The surface this antibody Fv covers is mostly helical. One helical stretch offers a tyrosine, an arginine and an isoleucine, then runs into a short loop containing a proline and a glycine. Another begins with basic side chains and continues through a glutamine to a valine and an aspartate. The target is a DUF1040 family protein from Herbaspirillum sp. SJZ107, and the sequence used may be one domain of it.

Target sequence: MPTMRDPARIDEVLKLLREVWTLEPDLRLGQLIYNAARISEPGLSDVFSIEDSSLYKGLARYLEQIQVDRSLKPTNE

Starting design: VH: EVQLVESGGGLVQPGGSLRLSCAASGFTLSSYAMHWVRQAPGKGLEWVGALFTDGNTYYNSNLKSRFTISRDTSKNTVYLQMNSLRAEDTAVYYCARELIKGGAFLLDYWGQGTLVTVSS VL: DIQMTQSPSSLSASVGDRVTITCRASESIFKFLSWYQQKPGKAPKLLIYNAKSLQSGVPSRFSGSGSGTDFTLTISSLQPEDFATYYCKQDKTNPWTFGQGTKVEIK

Predicted starting complex, target first:
Amino acid sequence: MPTMRDPARIDEVLKLLREVWTLEPDLRLGQLIYNAARISEPGLSDVFSIEDSSLYKGLARYLEQIQVDRSLKPTNE
Amino acid sequence: EVQLVESGGGLVQPGGSLRLSCAASGFTLSSYAMHWVRQAPGKGLEWVGALFTDGNTYYNSNLKSRFTISRDTSKNTVYLQMNSLRAEDTAVYYCARELIKGGAFLLDYWGQGTLVTVSS
Amino acid sequence: DIQMTQSPSSLSASVGDRVTITCRASESIFKFLSWYQQKPGKAPKLLIYNAKSLQSGVPSRFSGSGSGTDFTLTISSLQPEDFATYYCKQDKTNPWTFGQGTKVEIK
Repeated sequence: MPTMRDPARIDEVLKLLREVWTLEPDLRLGQLIYNAARISEPGLSDVFSIEDSSLYKGLARYLEQIQVDRSLKPTNE
Repeated sequence: EVQLVESGGGLVQPGGSLRLSCAASGFTLSSYAMHWVRQAPGKGLEWVGALFTDGNTYYNSNLKSRFTISRDTSKNTVYLQMNSLRAEDTAVYYCARELIKGGAFLLDYWGQGTLVTVSS
Repeated sequence: DIQMTQSPSSLSASVGDRVTITCRASESIFKFLSWYQQKPGKAPKLLIYNAKSLQSGVPSRFSGSGSGTDFTLTISSLQPEDFATYYCKQDKTNPWTFGQGTKVEIK
């Protein structure tokens, strides 16, 4: 297989994961990962098959919603 | 102040089509998934479908692709296009905003609903 | 689809009563259950999410419990404004489904 996953993604994913988890510290890591996975893929039956890009998208969406819920983002368009 | 206002309901014949609108104010519609939920007279709530922020849509499988959810972000409005309407589609149609909290998908703000009556 | 079954379908109670409503899922939904209150002619209002977390602005007399398939909504001391229909909803698996509702009426 000539194509491999980019190792630079590791730091990007971990940084975002830490940021979300820091804001939701009462979650277990497994819960955080599961919640992020289901945010990006609402029909997901298992986490084993999720791609890192999809999990990253879920984490980013989770962060955005935490910020909105805590009134950290503008409400106007 | 968050508000959702549905419109476009009314009387329609079986087999007809109707487009409902949900005008949002007090928040940026593109930042939230938006849902449609219906309630037949004297009956319970039934989830119709959702439009997620990335543009993906999900529908109640029982509606068999007769309904389509879309949005116009320039008007801060989400739509429900209903085709091939049947008597059992008679209901009050609510739009609702999704909030993701604690990993759950919550419907934190609802409109007051618009009545669709499918009758000869 | 995950079927959500509420019990009872209706009940009569007096102000000050403790009220318990149950919701059963046809398969495990972990903790992904929310409770909604609906008064006649009005849209539903979110009360509880993740089975037991109280939504902002909801009085503390409301509480939720359960996980897996069996869930309970409790009103510790019923107030006049609590006469309504209550719905559970699962958000684990599409399509999201509601229970059939429990009507709480004044005795």

Every structure here is predicted, and every verdict on binding is calculated from those models rather than measured. Binder residues carry a VH or VL prefix, and residues without one belong to the target. Numbering runs sequentially along each chain and follows no antibody scheme.

In the starting model, CDR-H3 reaches across both helical stretches, from R38 and I39 to Q65 and D69. CDR-H1 lies by R61 and V68, CDR-H2 by P42, K57 and R61, and the light chain covers Y34 and R38. Each step edits the parent, meaning the best design so far.

Step 1 makes VL D91W in CDR-L3, where the aspartate holds R38 through a salt bridge and a backbone hydrogen bond. The calculation strongly disfavors the edit. No reliable pose emerges, so new contacts cannot be read, but the likely trouble is that the arginine loses its counter-charge and meets a bulky ring instead.

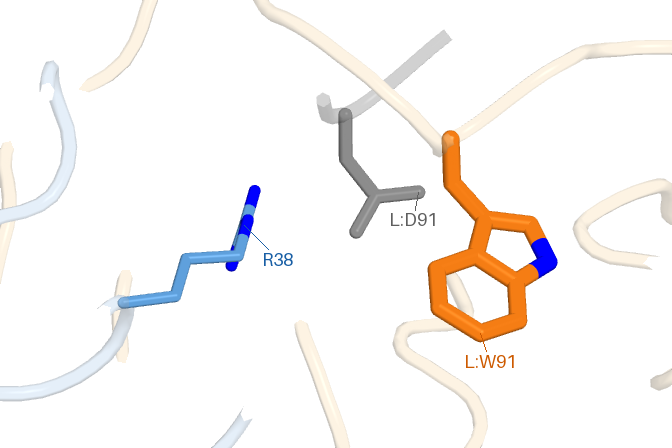
VL D91W beside R38, with the old side chain in gray, the new one in orange and target residues in blue. Each close-up shows one of several predicted models, with close polar atoms joined by dashes; the text goes by what most predictions agree on, which may be fewer bonds.

Step 2 tries VL F32Y + VL K92P. The phenylalanine, in CDR-L1, rests against Y34 and R38, while the lysine only grazes Y34, R38 and P42. The result is a large predicted loss, and the binder cannot be placed with confidence. The added hydroxyl may crowd the site, or proline may distort CDR-L3 next to VL D91; the pair does not reveal which.

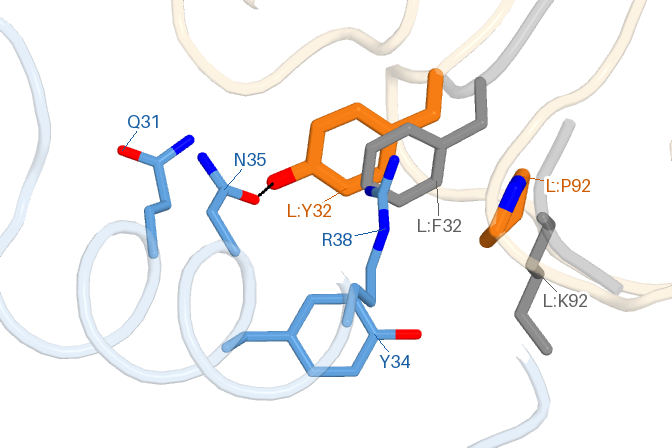
VL F32Y + VL K92P, with Q31, Y34, N35 and R38 of the target.

In step 3 the edits are VH F52K + VH I100T. The CDR-H2 phenylalanine lies on P42, and the CDR-H3 isoleucine sits against I39 and Q65, its backbone hydrogen-bonded to Q65. Together they are predicted to destabilize the complex. Both new side chains keep their neighbors, but the bond to Q65 disappears, as do the VH D54 salt bridge to K57 and the VH G103 bond to Y62. Polar replacements probably cover the nonpolar P42 and I39 less well, though neither edit is tested alone.

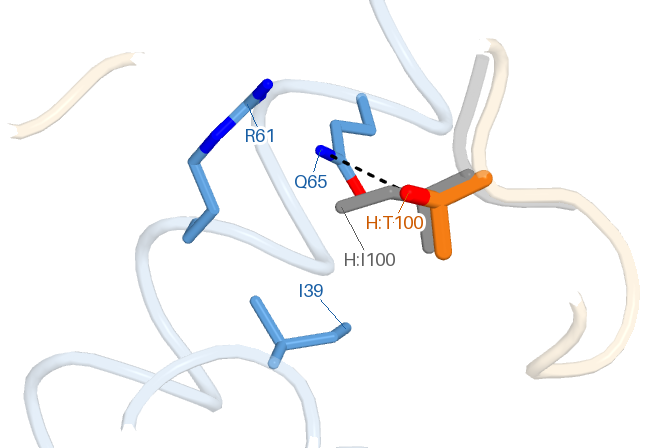
VH I100T among I39, R61 and Q65.

Step 4, VH D54E, lengthens the CDR-H2 aspartate that leans on K57 and pairs with its charge. Predicted binding is essentially unchanged, and the parent stays. The glutamate leaves K57 and only brushes R61, while VH E98 gains a salt bridge to R61. Either one ion pair compensates for the other or the original contributes little.

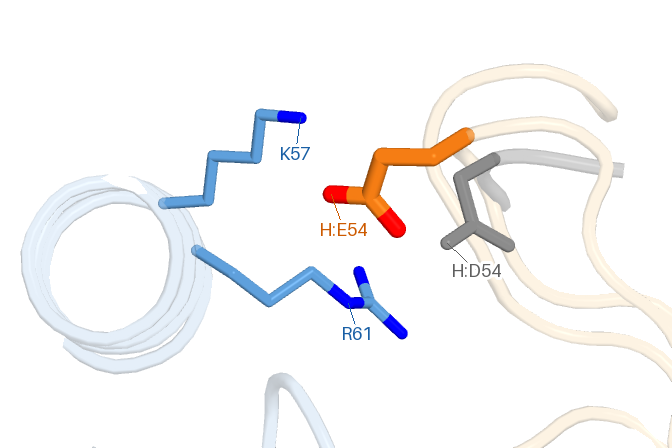
VH D54E near K57 and R61.

Step 5 combines VH D54N + VL D91L, neutralizing the aspartates paired with K57 and R38, respectively. The calculation disfavors the combination. The asparagine bonds to the S40 backbone, the leucine finds no lasting partner, and the binder shifts. VH G103 trades its bonds to R38 and Y62 for one to N35, and VH S31 lets go of R61. Since step 4 tolerates losing the K57 pair, the missing charge at R38 is the likelier cause.

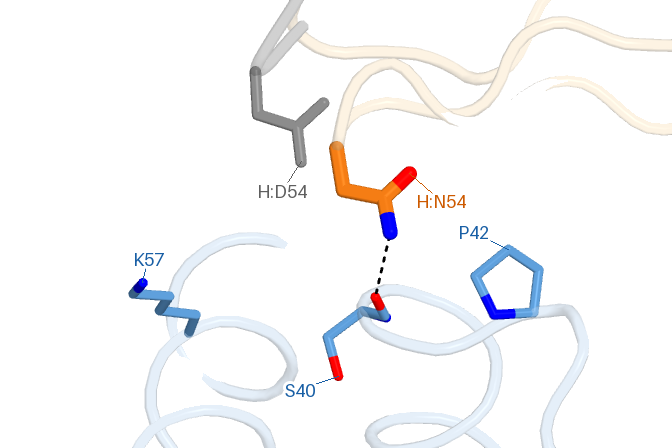
VH D54N with S40, P42 and K57.

Step 6 is VH F105Y, adding a hydroxyl to the CDR-H3 ring that lies over R38 and I39. This is predicted to destabilize the complex severely. There is no trustworthy pose to inspect. A plausible reading is that the ring fits snugly, leaving a hydroxyl neither room nor a hydrogen-bond partner.

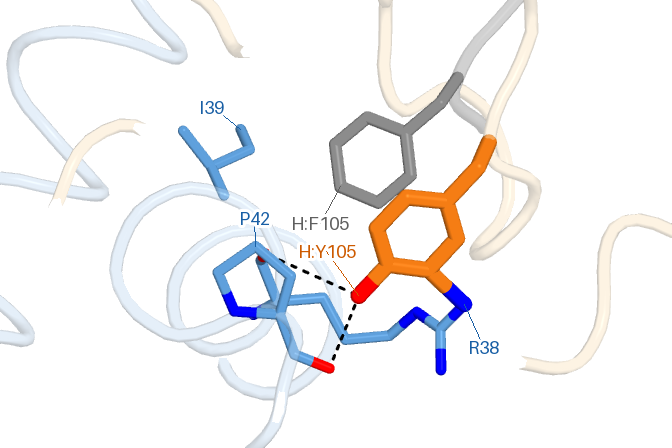
VH F105Y alongside R38, I39 and P42.

Step 7 makes VH G103N at a CDR-H3 glycine whose backbone hydrogen-bonds to R38 and Y62. A large predicted loss follows, with no dependable placement of the binder. Glycine lets a backbone approach closely and adopt angles that other residues resist, and either property could be needed here.

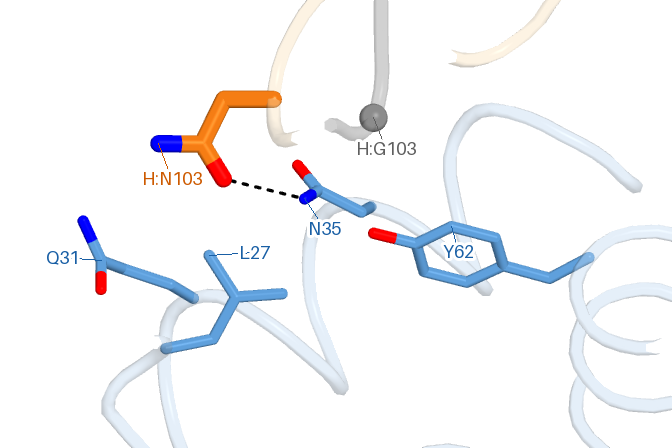
VH G103N with L27, Q31, N35 and Y62.

Step 8, VL D91S, puts a small neutral side chain in place of the aspartate that pairs with R38. The edit is disfavored by the calculation. Serine keeps the backbone bond to R38 but cannot form the salt bridge, and the binder moves, separating VH K101 from D69 and VH S31 from R61. Because serine adds no bulk, the result suggests that the charge itself helps hold the pose.

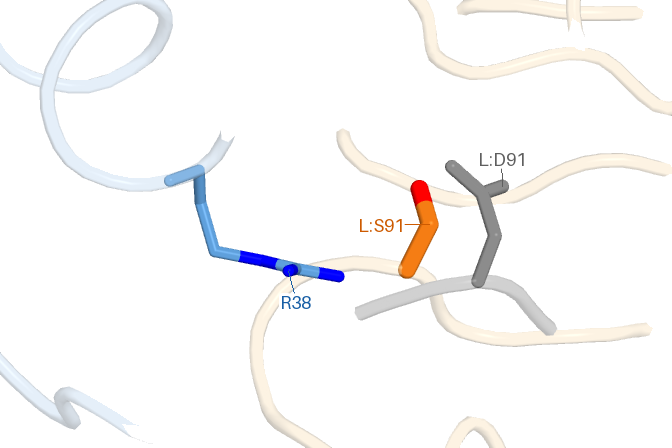
VL D91S next to R38.

Step 9 pairs VH G103S + VL F32H, changing the glycine bonded to R38 and Y62 and the ring that meets Y34 and R38. The outcome is a predicted loss, and the pose is too uncertain to yield contacts. Even serine may be too much at the glycine, in line with step 7, but the smaller, more polar histidine could also be responsible.

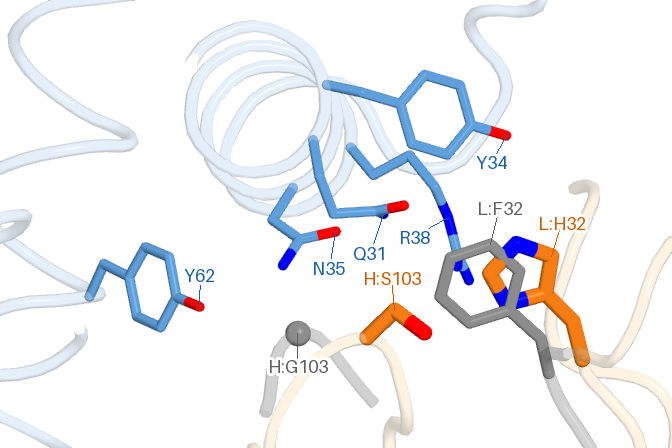
VH G103S + VL F32H, with target residues including Y34, R38 and Y62.

Step 10 introduces VH G102F + VL F32D. This glycine makes only glancing contact with N35 and Y62, and the phenylalanine is again the one on Y34 and R38. The calculation heavily disfavors the pair and settles on no clear pose. A large ring may not fit in the CDR-H3 turn, and aspartate, although opposite in charge to R38, cannot replace an aromatic face. The two effects cannot be separated.

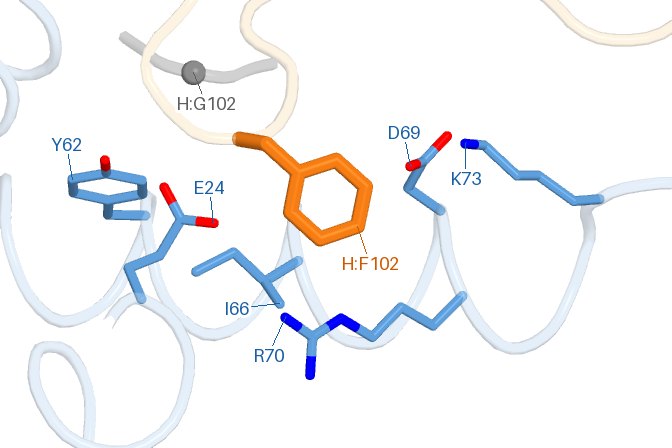
VH G102F with target residues including Y62, I66, D69 and R70.

Step 11 makes VH L99F, at a CDR-H3 leucine that touches D69. The edit is predicted to stabilize the complex, and this design becomes the parent. Phenylalanine spreads over Q65 and V68 as well as D69, residues that share one face of the helix. The broader cover probably explains the gain, which comes even though VH D54 loses its salt bridge to K57.

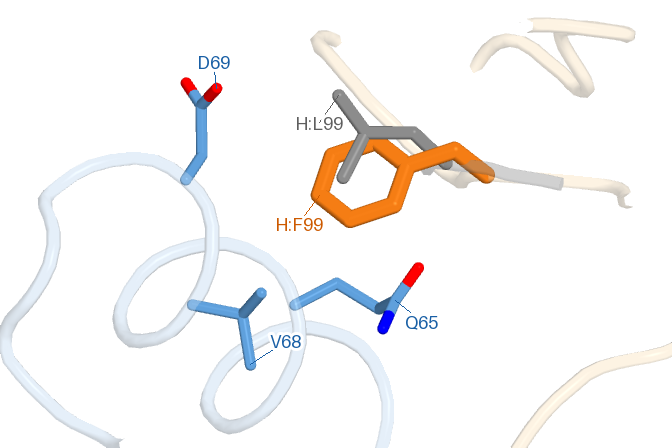
VH L99F against Q65, V68 and D69.

Step 12 tests VH D54Y + VH F99K. In this parent the aspartate has no steady partner, while the phenylalanine spans Q65, V68 and D69. The predicted loss is large. Tyrosine settles against S40 and K57 and bonds to the K57 backbone. Lysine forms a salt bridge with D69, but VH K101 loses its own, and the pose shifts. The lysine seems to give up the ring's packing merely to take over an existing ion pair, although this step alone cannot assign blame.

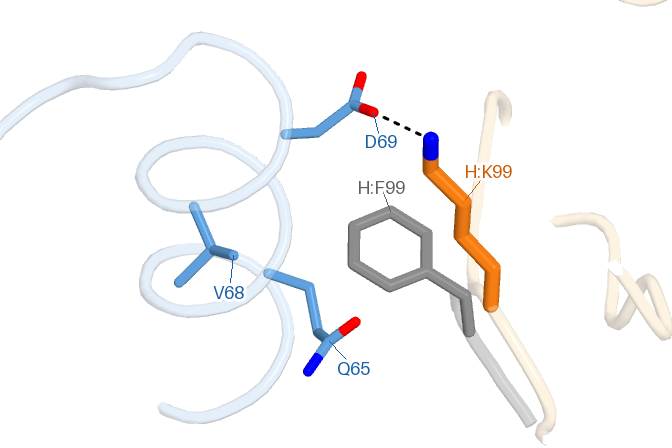
VH F99K facing Q65, V68 and D69.

Step 13 applies VL D91W to the parent carrying VH F99, where the aspartate still grips R38. Once more the edit is strongly disfavored by the calculation. This time a displaced pose can be read: tryptophan makes no steady contact, VH G103 releases R38 and Y62, and VL F30 leaves Y34. R38 pairs with VH E98 instead, which suggests that an acid elsewhere is no substitute for one in the original position.

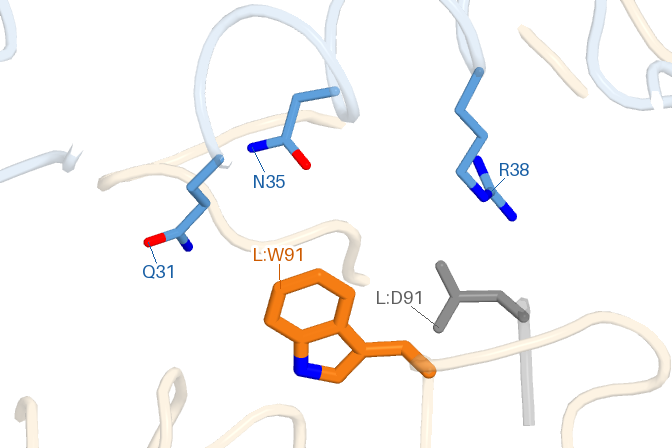
VL D91W with Q31, N35 and R38.

Step 14 brings VH D54Y + VL N94Q, replacing the unengaged aspartate and a CDR-L3 asparagine that skims G43. The calculation favors the pair, and both edits pass into the parent. Tyrosine again lies against S40 and K57 and bonds to the K57 backbone, whereas glutamine only brushes P42 and G43. Nearby, VH Y58 now touches G43 and bonds to its backbone, and the VL K92 backbone bonds to R38. The contacts point toward the tyrosine, but it is never tested alone, and the same contacts do not rescue step 12.

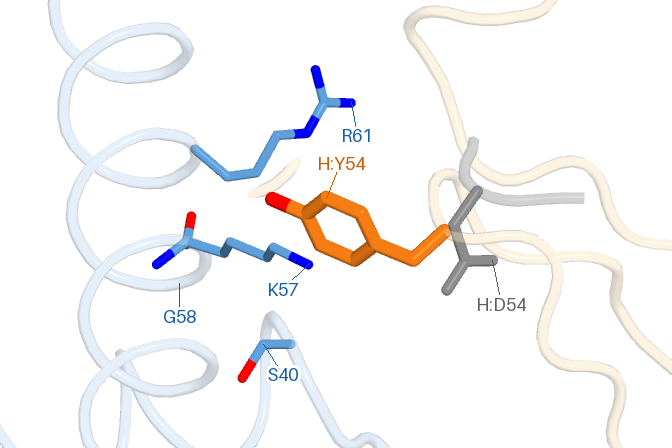
VH D54Y beside S40, K57, G58 and R61.

In step 15, VH F99I exchanges the ring over Q65, V68 and D69 for a branched aliphatic side chain. It is predicted to destabilize the complex greatly. Isoleucine scarcely reaches Q65, and a contact that the parent makes between VL W96 and P42 is lost too. Hydrophobicity alone appears insufficient: a side chain that branches close to the backbone lacks the reach and flat face of phenylalanine.

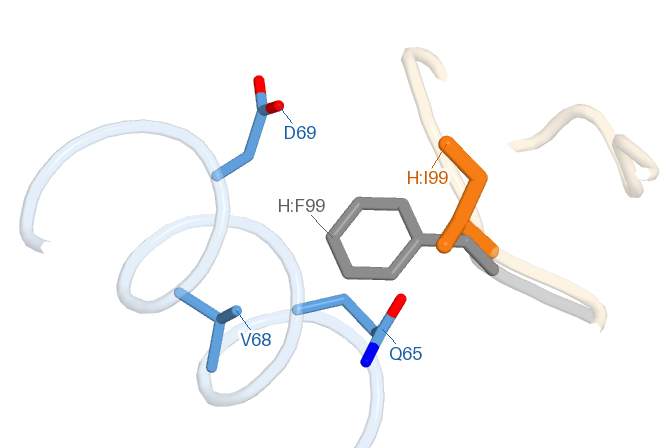
VH F99I with Q65, V68 and D69.

Step 16 is VH N56S + VH I100L. The CDR-H2 asparagine lightly touches S40 and P42, and the isoleucine rests on I39 and Q65 with its backbone bond to Q65. The calculation returns a large loss. Serine has no stable contact, while leucine keeps the isoleucine's contacts and adds R61. VL T93 gains a bond to the P42 backbone, but VH Y58 leaves G43 and VH G103 loses Y62. The local contacts do not explain so large a drop; altered side-chain shape may be nudging the neighboring loops.

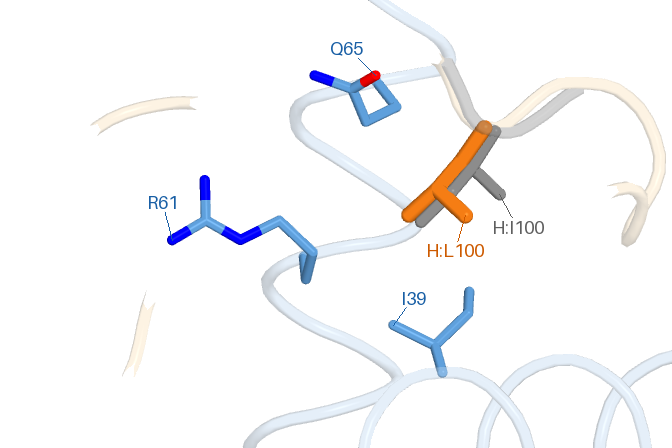
VH I100L among I39, R61 and Q65.

Step 17 tries VH N56Q + VH F99Y, at the asparagine near S40 and P42 and the ring covering Q65, V68 and D69. This combination is disfavored by the calculation. Glutamine bonds to the S40 backbone and tyrosine to D69, yet the ring's broad packing is gone, along with the VH G103 bond to Y62 and the VL W96 contact with P42. New hydrogen bonds must compete with water and probably fail to repay the lost packing, though either edit could contribute.

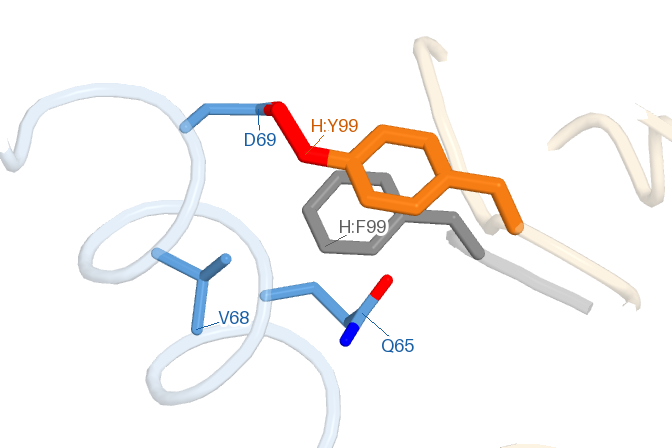
VH F99Y beside Q65, V68 and D69.

Step 18 makes VH L106V + VL Q94S. The CDR-H3 leucine has no regular contact with the target, and the glutamine sits at the fringe of P42 and G43. A predicted loss results. The serine lies against P42 with a hydrogen bond between their backbones, and VH I100 reaches R61, but VH G103 again loses Y62. The leucine may support CDR-H3 from within, although the contacts leave the cause open.

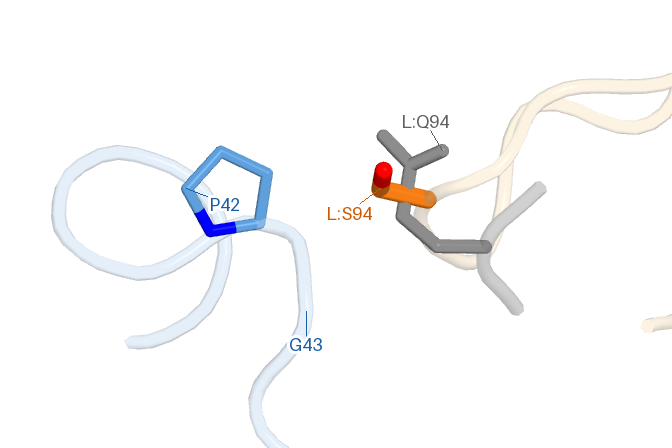
VL Q94S next to P42 and G43.

The best design overall is the one from step 14, which carries VH D54Y + VH L99F + VL N94Q. It represents a large predicted gain over the start, and its interface is modelled with moderate confidence.

Final design: VH: EVQLVESGGGLVQPGGSLRLSCAASGFTLSSYAMHWVRQAPGKGLEWVGALFTYGNTYYNSNLKSRFTISRDTSKNTVYLQMNSLRAEDTAVYYCAREFIKGGAFLLDYWGQGTLVTVSS VL: DIQMTQSPSSLSASVGDRVTITCRASESIFKFLSWYQQKPGKAPKLLIYNAKSLQSGVPSRFSGSGSGTDFTLTISSLQPEDFATYYCKQDKTQPWTFGQGTKVEIK

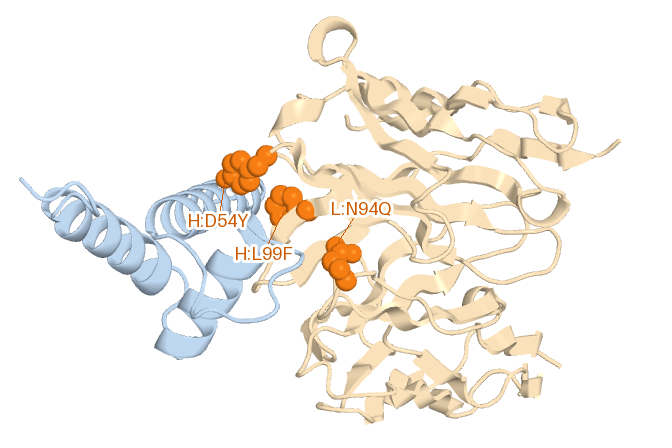
The whole final complex, with the target in pale blue, the binder in pale orange and the side chains that differ from the start as orange spheres.

The predictions favor a binder that surrounds R38 closely. That means an aspartate at VL 91 for the charge, a phenylalanine at VH 105 over R38 and I39, and a glycine at VH 103 whose backbone reaches R38 and Y62. Phenylalanine at VL 32 against Y34 and R38, and isoleucine at VH 100 against I39 and Q65, also look worth keeping, though they are only changed alongside other edits.

Around that center, the calculation prefers aromatic cover: phenylalanine at VH 99 across Q65, V68 and D69, with VH K101 supplying the salt bridge, and probably tyrosine at VH 54 against S40 and K57, where an acid seems dispensable. The predictions argue against neutralizing VL D91, adding side chains to the CDR-H3 glycines, putting hydroxyls on the interface phenylalanines, and trading broad packing for an isolated hydrogen bond or ion pair.